Q: How does an antibody grip a helical surface where leucines and phenylalanines lie beside lysines and exposed loop backbone? It has to cover the greasy patches without stranding polar groups. The target is a histone deacetylase interacting domain-containing protein from Basidiomycota, and the binder is an antibody Fv, each chain numbered sequentially.

Target: MATLNVKDALSYLDQVKVQFAEHPDVYNRFLDIMKDFKSQTIDTPGVIERVSTLFRGHPSLIQGFNTFLPPGYRIERPAALASPAQSTG

Starting binder: VH: QVQLQQPGAELVRPGASVKLSCKASGYTFTKGEMNWFKQRPDQGLEWIGRINPDKGKVHYNQKFKDKAILTVDRSSSTAYMQLSSLTSEDSAVYYCTRRRIEDFFDDYLDYWGQGTSVTVSS VL: DVVMTQTPLSLPVSLGDQASISCRSSQTGNPLFALLGLHWYLQKPGQSPKLLIYKTLFRKSGVPDRFSGSGSGTDFTLKISRVEAEDLGVYFCSQGGTSPPTFGGGTKLEIK

In silico complex, binder last:
């Protein structure tokens, strides 16, 4: 469990870096959010809001951030509320 | 091959100052943050501070803020630590060690100098 | 400051034994950041520390596969599957994620 989470976290960080290789401003803003989250300057609801805003249009990156979230705080795609035809992303 | 060269020993008198050097080679000096540690025989490793060699910005352990001054000379790829007002409590081995700046999440210290043994003796 | 507590302080072994060294962190907050910031070093007699394992799990290049790291929450373990003479020395865990970076007090791996 803990071992899998570390490897998943590093894979996600690489995915973000690759996705924004041509947009370093976005990648640097992500790193700033992560710095604040690590230092506890922002809390879990705050980091969810900032990551969701930053990665608007990239739902797989928003959902992948769950690797960093404690139990009870998950970014979900609510199947009961979202229809397959409604993509805002 | 990354190397951090430190002089082996310094013998100094109480009340004096000493300036310890750490010459880096085998990597781009401005891409590695230099950290300094104190090790006494029965006390493990204490972090003194770190210096960003690109801009010269220093962060100190509050315990050492009035004891140590960290500087760099980019032209010679050398980091320095000056220790002032030396007492017997300053007798220790002092290490320089590198953290890569390229990745924010890499906070480990991957290369270490051989250490300088400072002896404060009357 | 984050306190890193190592046990045991001294670990006598015979060559070929398995060795296990524990490290506990006083760090609070997200346990994933504790795992990402947890590293192991070996200081052989008369030498400087050398990085062995970083981010709980990963061996530095050149470190034999008999060394492995693991962790859960704030409890971390370094294992050596078959101790060799070159493995003797003092092992340190460290955390680098919270300033100041801090080291455990060390575990001396020795023959006996």
């Amino acid at each position: 469990m803990a071992t899998l989470n570390v490897k998943d976290a590093l894979s996600y960080l690489d995915q973000v870096k690759v996705q924004f290789a041509e947009h370093p401003d976005v990648y640097n803003r992500f790193l700033d959010i992560m710095k604040d989250f690590k230092s506890q300057t922002i809390d879990t609801p705050g980091v969810i809001e900032r990551v969701s805003t930053l990665f608007r249009g990239h739902p797989s990156l928003i959902q992948g951030f769950n690797t960093f979230l404690p139990p009870g705080y998950r970014i979900e795609r609510p199947a009961a509320l979202a229809s397959p035809a409604q993509s805002t992303g | 091959q990354v190397q951090l060269q430190q002089p082996g020993a310094e013998l100094v008198r109480p009340g004096a100052s000493v300036k310890l050097s750490c010459k880096a080679s085998g990597y781009t000096f401005t891409k590695g943050e230099m950290n300094w540690f104190k090790q006494r025989p029965d006390q493990g490793l204490e972090w003194i501070g770190r210096i960003n060699p690109d801009k010269g910005k220093v962060h100190y352990n509050q315990k050492f803020k009035d004891k140590a001054i960290l500087t760099v000379d980019r032209s010679s790829s050398t980091a320095y630590m000056q220790l002032s007002s030396l007492t017997s409590e300053d007798s220790a081995v002092y290490y320089c060690t590198r953290r890569r700046i390229e990745d924010f999440f890499d906070d480990y210290l991957d290369y270490w100098g051989q250490g300088t043994s400072v002896t404060v003796s009357s | 400051d984050v306190v890193m507590t190592q046990t045991p302080l001294s670990l006598p072994v015979s060559l070929g034994d398995q060795a296990s060294i524990s490290c506990r962190s006083s760090q609070t907050g997200n346990p994933l950041f504790a795992l990402l910031g947890l590293h192991w070093y070996l200081q052989k007699p008369g030498q400087s520390p050398k990085l062995l394992i970083y981010k709980t799990l990963f061996r530095k290049s050149g470190v034999p596969d008999r060394f492995s790291g693991s962790g859960s929450g704030t409890d971390f373990t370094l294992k050596i599957s078959r101790v060799e003479a070159e493995d003797l020395g003092v092992y340190f865990c460290s955390q680098g994620g919270t300033s100041p970076p801090t080291f455990g007090g060390g575990t001396k791996l020795e023959i006996k």

A: Every structure and binding outcome here is computed, and none comes from an assay. Each candidate is compared with the template, the best design so far.

Q: Light-chain Phe33, in CDR-L1, rests against target Met34, Phe37, Lys38 and Phe68. Does F33R cost us any binding?

A: Yes, predicted binding falls sharply, and no reliable pose emerges. A positive charge probably fits badly among hydrophobic residues and beside a lysine.

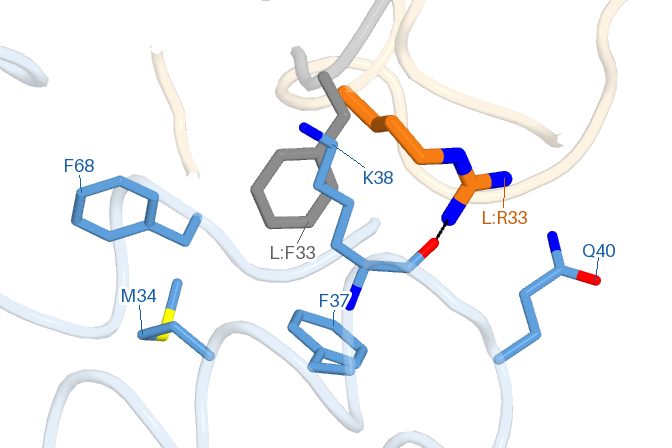
Light-chain F33R near target Met34, Phe37, Lys38 and Phe68, with the old side chain gray, the new one orange and target residues blue. Only one of the repeated predictions is pictured each time, with dashes for its possible hydrogen bonds; only those that persist from model to model count as bonds in the text.

Q: Light-chain Gly29 grazes target Gln40. Does G29V improve binding?

A: No, predicted binding stays about the same, so the template stands. Valine also just grazes Gln40. Light-chain Gly96 gains a backbone hydrogen bond to target Lys38 while light-chain Asn30 loses its bond to target Phe68, perhaps an even trade.

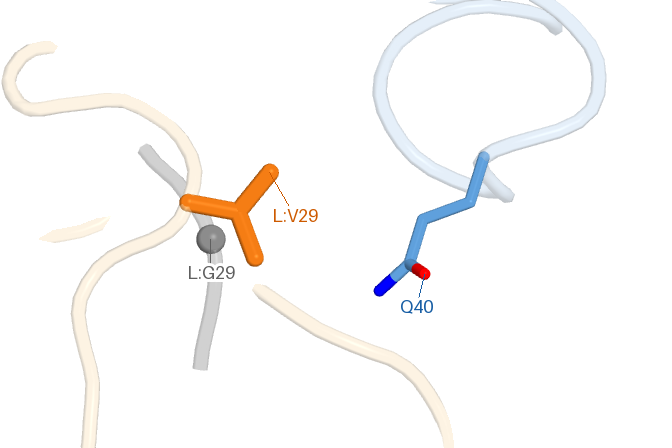
Light-chain G29V beside target Gln40.

Q: Light-chain Leu36 touches target Leu10, and Phe33 has its hydrophobic patch. What does light-chain F33Y+L36A do to affinity?

A: It greatly lowers predicted affinity, leaving the pose uncertain. Burying a hydroxyl or trimming the leucine could each be responsible.

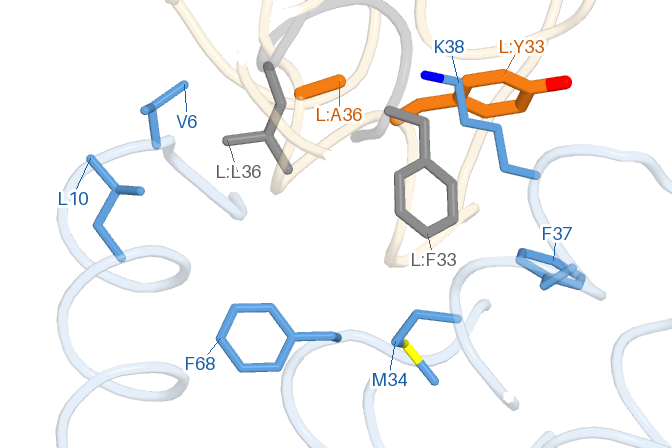
Light-chain F33Y+L36A with target Val6, Leu10, Met34, Phe37, Lys38 and Phe68.

Q: Light-chain Lys55, in CDR-L2, also touches target Leu10. Is light-chain F33Y+K55W better, worse or equivalent?

A: Far worse in the prediction, with no dependable pose. The recurring tyrosine is suspect, but it is never tested alone, and tryptophan may crowd the interface.

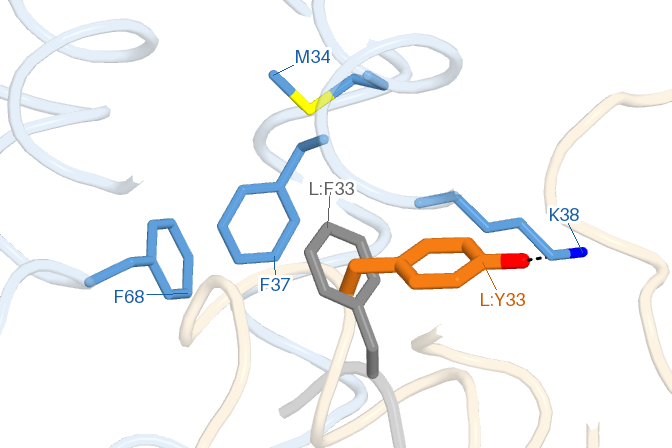
Light-chain F33Y with target Met34, Phe37, Lys38 and Phe68.

Q: Light-chain Leu35 lies against target Ala2 and Val6. Is light-chain L35K+K55A a worse binder than the template?

A: Yes, it is predicted to bind much worse and has no settled placement. One mutation charges a hydrophobic contact and the other shortens the side chain on target Leu10; either could hurt.

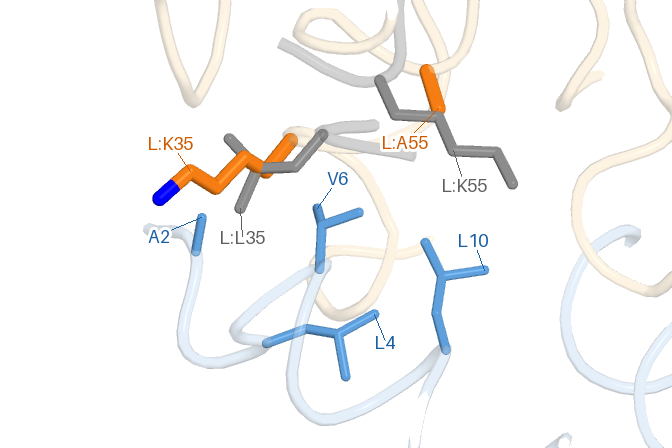
Light-chain L35K+K55A with target Ala2, Leu4, Val6 and Leu10.

Q: Heavy-chain Phe105, in CDR-H3, touches target Leu13. Is there a cost to heavy-chain F105T + light-chain F33E?

A: Yes, a large predicted loss, without a credible pose. Both rings give way to polar groups, and any attraction between glutamate and target Lys38 apparently cannot compensate.

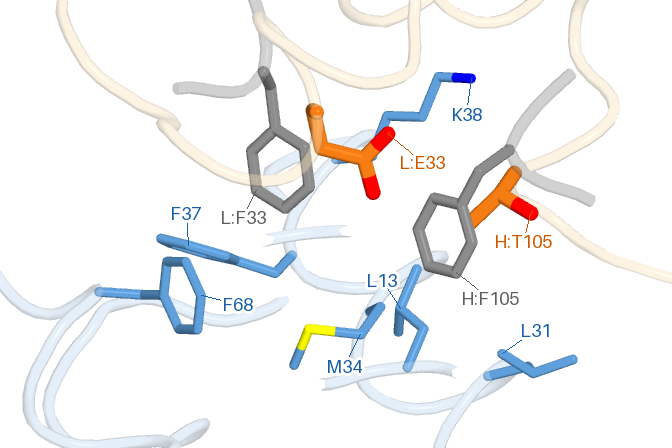
Heavy-chain F105T + light-chain F33E with target Leu13, Leu31, Met34, Phe37, Lys38 and Phe68.

Q: Heavy-chain Phe104 leans on target Lys35 and Lys38, and light-chain Gly29 skims target Gln40. Does heavy-chain F104W + light-chain G29S bind better?

A: No, it is predicted to bind worse. Tryptophan adds target Leu31 and Met34, and serine hydrogen-bonds to Gln40. But light-chain Leu32 leaves target Val6 and light-chain Leu57 leaves target Lys7, losses that may outweigh the gains.

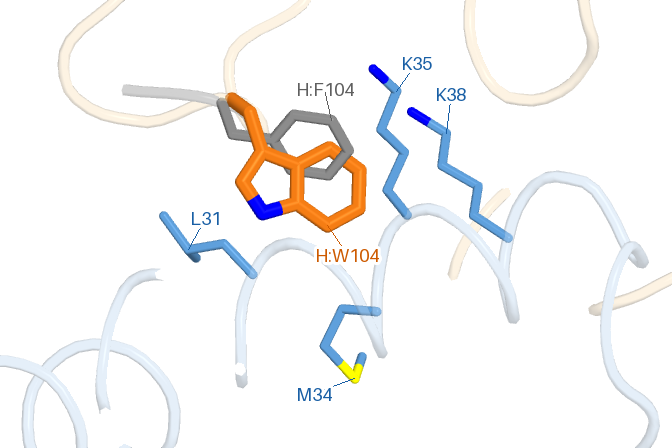
Heavy-chain F104W with target Leu31, Met34, Lys35 and Lys38.

Q: Light-chain Leu36 sits on target Leu10. How does L36F affect affinity?

A: It lowers predicted affinity. The pose shifts and the ring meets target Lys38 instead. Light-chain Asn30 and Pro31 find new packing, but light-chain Leu32 loses target Val6 and Ala9. The ring may not fit the leucine's space.

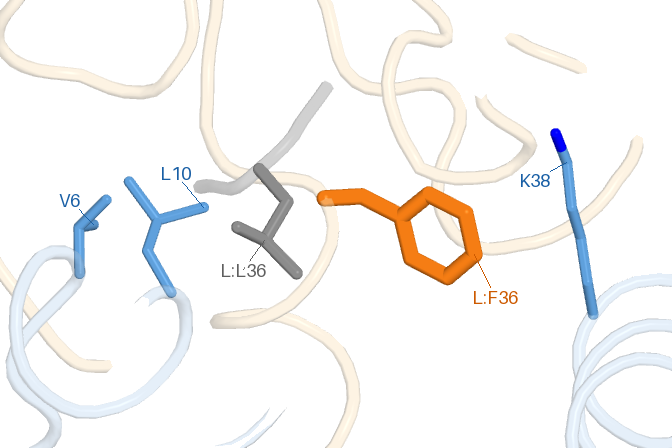
Light-chain L36F with target Val6, Leu10 and Lys38.

Q: Light-chain Leu57 contacts target Thr3, Val6 and Lys7, and light-chain Phe58 covers Val6, Lys7 and Leu10. How does L57D+F58R rate?

A: As a far worse binder in the model, with no trustworthy pose. Charged groups probably make poor cover for Val6 and Leu10, though the two effects cannot be separated.

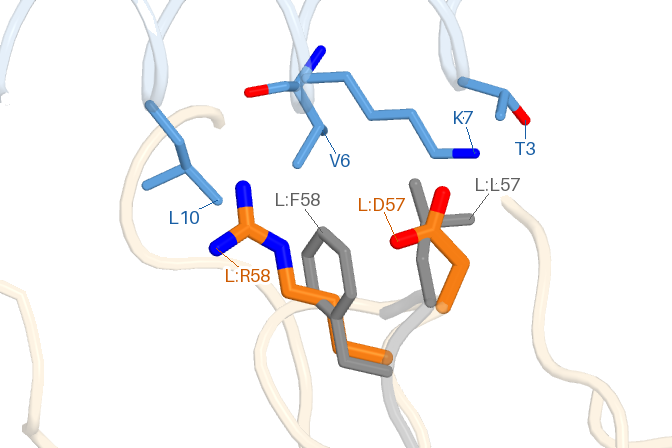
Light-chain L57D+F58R laid onto the template's pose, with target Thr3, Val6, Lys7 and Leu10.

Q: Take light-chain Phe33, on the patch around target Met34, and light-chain Leu57, on the first helix. Is F33L+L57A worse than the template?

A: No, it is predicted to bind better and becomes the template. Leu33 keeps only target Lys38, and Ala57 brushes target Val6. The pose shifts, bringing light-chain Asn30 onto target Phe37 and light-chain Pro31 onto target Phe68 and Leu69. Smaller nonpolar side chains may let the loops settle better, although L36F makes those same new contacts without benefit.

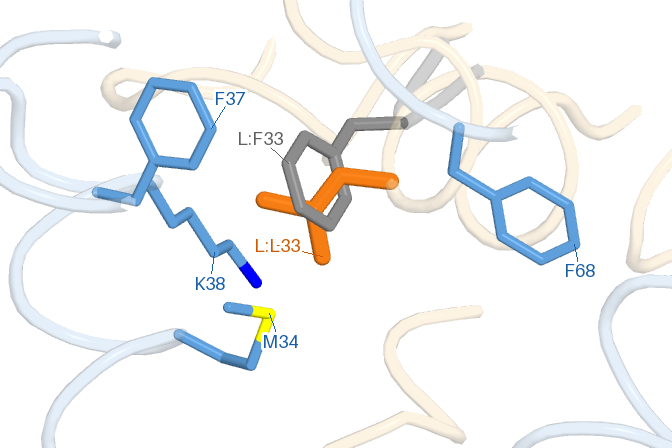
Light-chain F33L with target Met34, Phe37, Lys38 and Phe68.

Q: Light-chain Leu32 now touches target Ala9, Leu13 and Phe68, and light-chain Leu33 touches target Lys38. Does L32V+L33R cost anything?

A: Yes, predicted binding drops steeply and the pose becomes unreliable. Arginine again seems ill suited here, and the shorter valine may leave a gap.

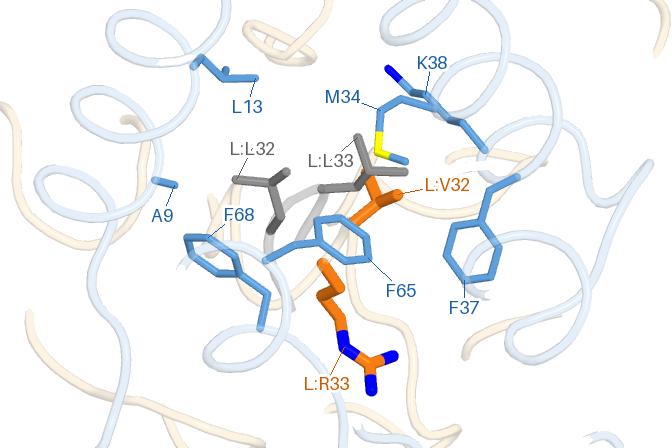
Light-chain L32V+L33R with target Ala9, Leu13, Met34, Phe37, Lys38, Phe65 and Phe68.

Q: Heavy-chain Phe105 now spans target Leu13, Leu31 and Met34. Does F105I help?

A: No, predicted binding is much worse. Isoleucine keeps Leu13 and Leu31 but loses Met34, which light-chain Leu33 picks up. A branched side chain probably cannot fill the space as a flat ring does.

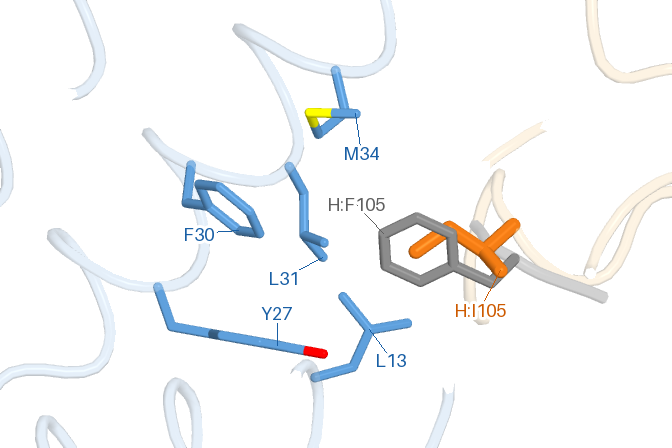
Heavy-chain F105I with target Leu13, Tyr27, Phe30, Leu31 and Met34.

Q: Target Lys38 touches light-chain Leu33 and hydrogen-bonds to the backbone of light-chain Gly96, in CDR-L3. What does L33R+G96P do?

A: It sharply lowers predicted affinity, and no clear pose forms. Arginine may repel the lysine, while proline could distort the loop that holds it.

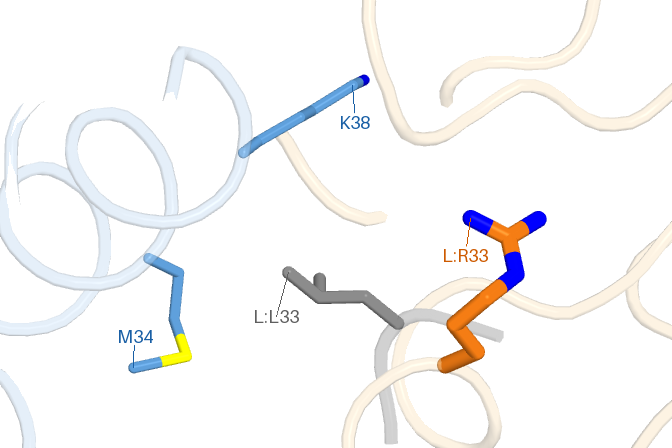
Light-chain L33R with target Met34 and Lys38.

Q: For heavy-chain Phe105, on target Leu13, Leu31 and Met34, is F105L better, worse or equivalent?

A: Worse by prediction, though less so than isoleucine. Leucine only skims Leu13 and Leu31, suggesting that hydrophobicity needs the right shape too.

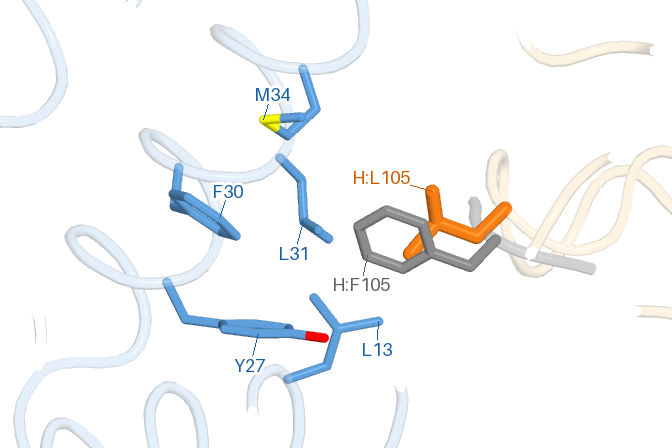
Heavy-chain F105L with target Leu13, Tyr27, Phe30, Leu31 and Met34.

Q: Light-chain Thr98 rests on target Gln40. Does T98R make a worse binder?

A: No, predicted binding improves, and this is the new template. Arginine lies against target Phe37 and Gln40 and hydrogen-bonds to the backbone of Phe37 and Ile42. Carbonyls exposed where the helix ends likely suit its long reach and hydrogen-bond donors. Light-chain Gly29 also gains a backbone hydrogen bond to target Thr44.

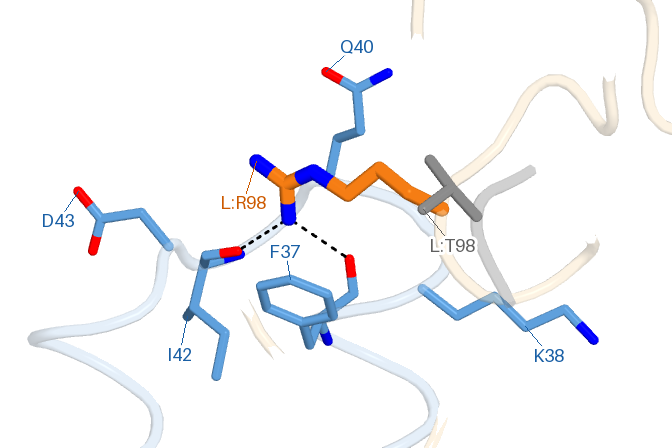
Light-chain T98R with target Phe37, Lys38, Gln40, Ile42 and Asp43.

Q: With light-chain Gly29 bonded to target Thr44, does G29V cost binding?

A: Yes, predicted binding declines. The bond disappears, and valine only brushes target Pro70. A mutation that is neutral on the starting design probably hurts here because glycine now has a bond to lose.

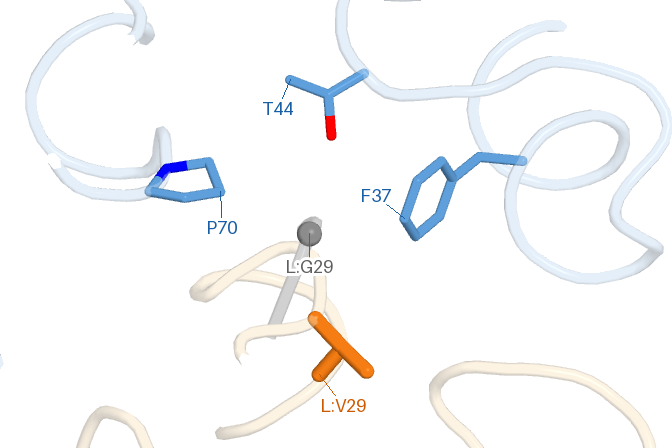
Light-chain G29V with target Phe37, Thr44 and Pro70.

Q: Heavy-chain Leu109 has no lasting target contact, and light-chain Pro31 touches target Phe68. Does heavy-chain L109F + light-chain P31L bind better?

A: Yes, predicted binding rises, and it becomes the template. The new leucine packs against target Leu4 and Phe68 and forms a backbone-to-backbone hydrogen bond with Phe68, plausibly using the amide hydrogen that proline lacks. Light-chain Leu32 gains target Phe30. Heavy-chain Phe109 has no lasting contact either, but it may help indirectly, so neither mutation gets sole credit.

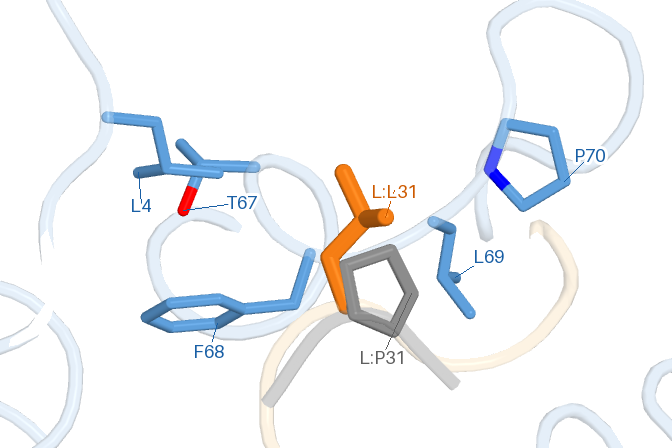
Light-chain P31L with target Leu4, Thr67, Phe68, Leu69 and Pro70.

Q: Heavy-chain Phe105 touches target Leu13 and Leu31, and light-chain Phe58 touches target Leu10. What does heavy-chain F105Y + light-chain F58T do to affinity?

A: It lowers predicted affinity greatly, with no convincing pose. Each mutation brings a hydroxyl to a hydrophobic contact, and threonine also gives up a ring; either may be the cause.

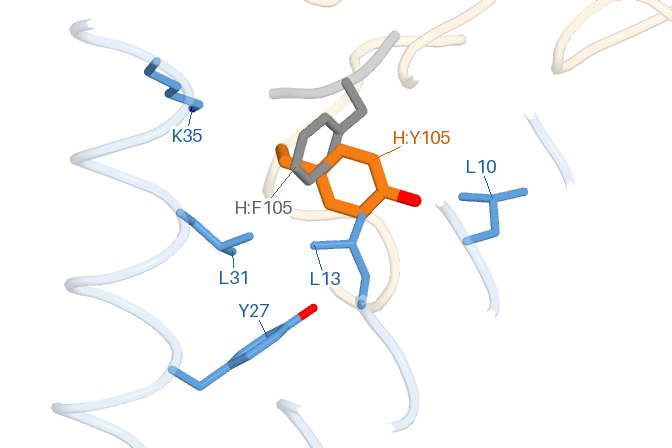
Heavy-chain F105Y with target Leu10, Leu13, Tyr27, Leu31 and Lys35.

Q: Which design is best overall?

A: The one with light-chain P31L+F33L+L57A+T98R and heavy-chain L109F. It is predicted to bind far better than the start, with a confidently modelled interface.

Final binder: VH: QVQLQQPGAELVRPGASVKLSCKASGYTFTKGEMNWFKQRPDQGLEWIGRINPDKGKVHYNQKFKDKAILTVDRSSSTAYMQLSSLTSEDSAVYYCTRRRIEDFFDDYFDYWGQGTSVTVSS VL: DVVMTQTPLSLPVSLGDQASISCRSSQTGNLLLALLGLHWYLQKPGQSPKLLIYKTAFRKSGVPDRFSGSGSGTDFTLKISRVEAEDLGVYFCSQGGRSPPTFGGGTKLEIK

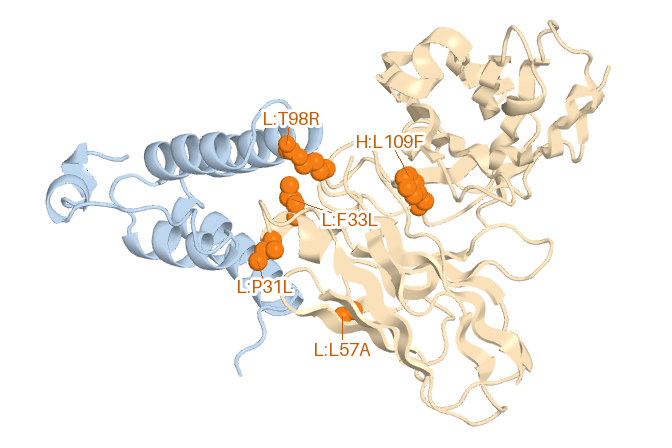
The whole final complex, with the target pale blue, the binder pale orange and side chains that differ from the start as orange spheres.

Q: What does this target want from a binder?

A: The predictions favor a hydrophobic center of well-fitted side chains. Light-chain leucines 31, 32, 33, 35 and 36 cover target Leu4, Ala9, Leu10, Leu13, Phe30, Met34, Phe37 and Phe68. Phenylalanine is preferred at heavy-chain 105, against target Leu13 and Leu31. Heavy-chain Phe104 and light-chain Phe58 also stay, though they are only mutated in pairs.

At the rim, the predictions favor polar groups with specific partners: light-chain Arg98 for the backbone of target Phe37 and Ile42, light-chain Gly29 for target Thr44, and a backbone hydrogen bond from light-chain 31 to target Phe68. Heavy-chain Asp107 forms a salt bridge with target Lys38.

They argue against arginine at light-chain 33, phenylalanine at light-chain 36, aliphatic replacements at heavy-chain 105, and valine at light-chain 29 once its backbone is engaged. Other charges and hydroxyls on the hydrophobic patches also look unfavorable, though that evidence comes only from paired mutations.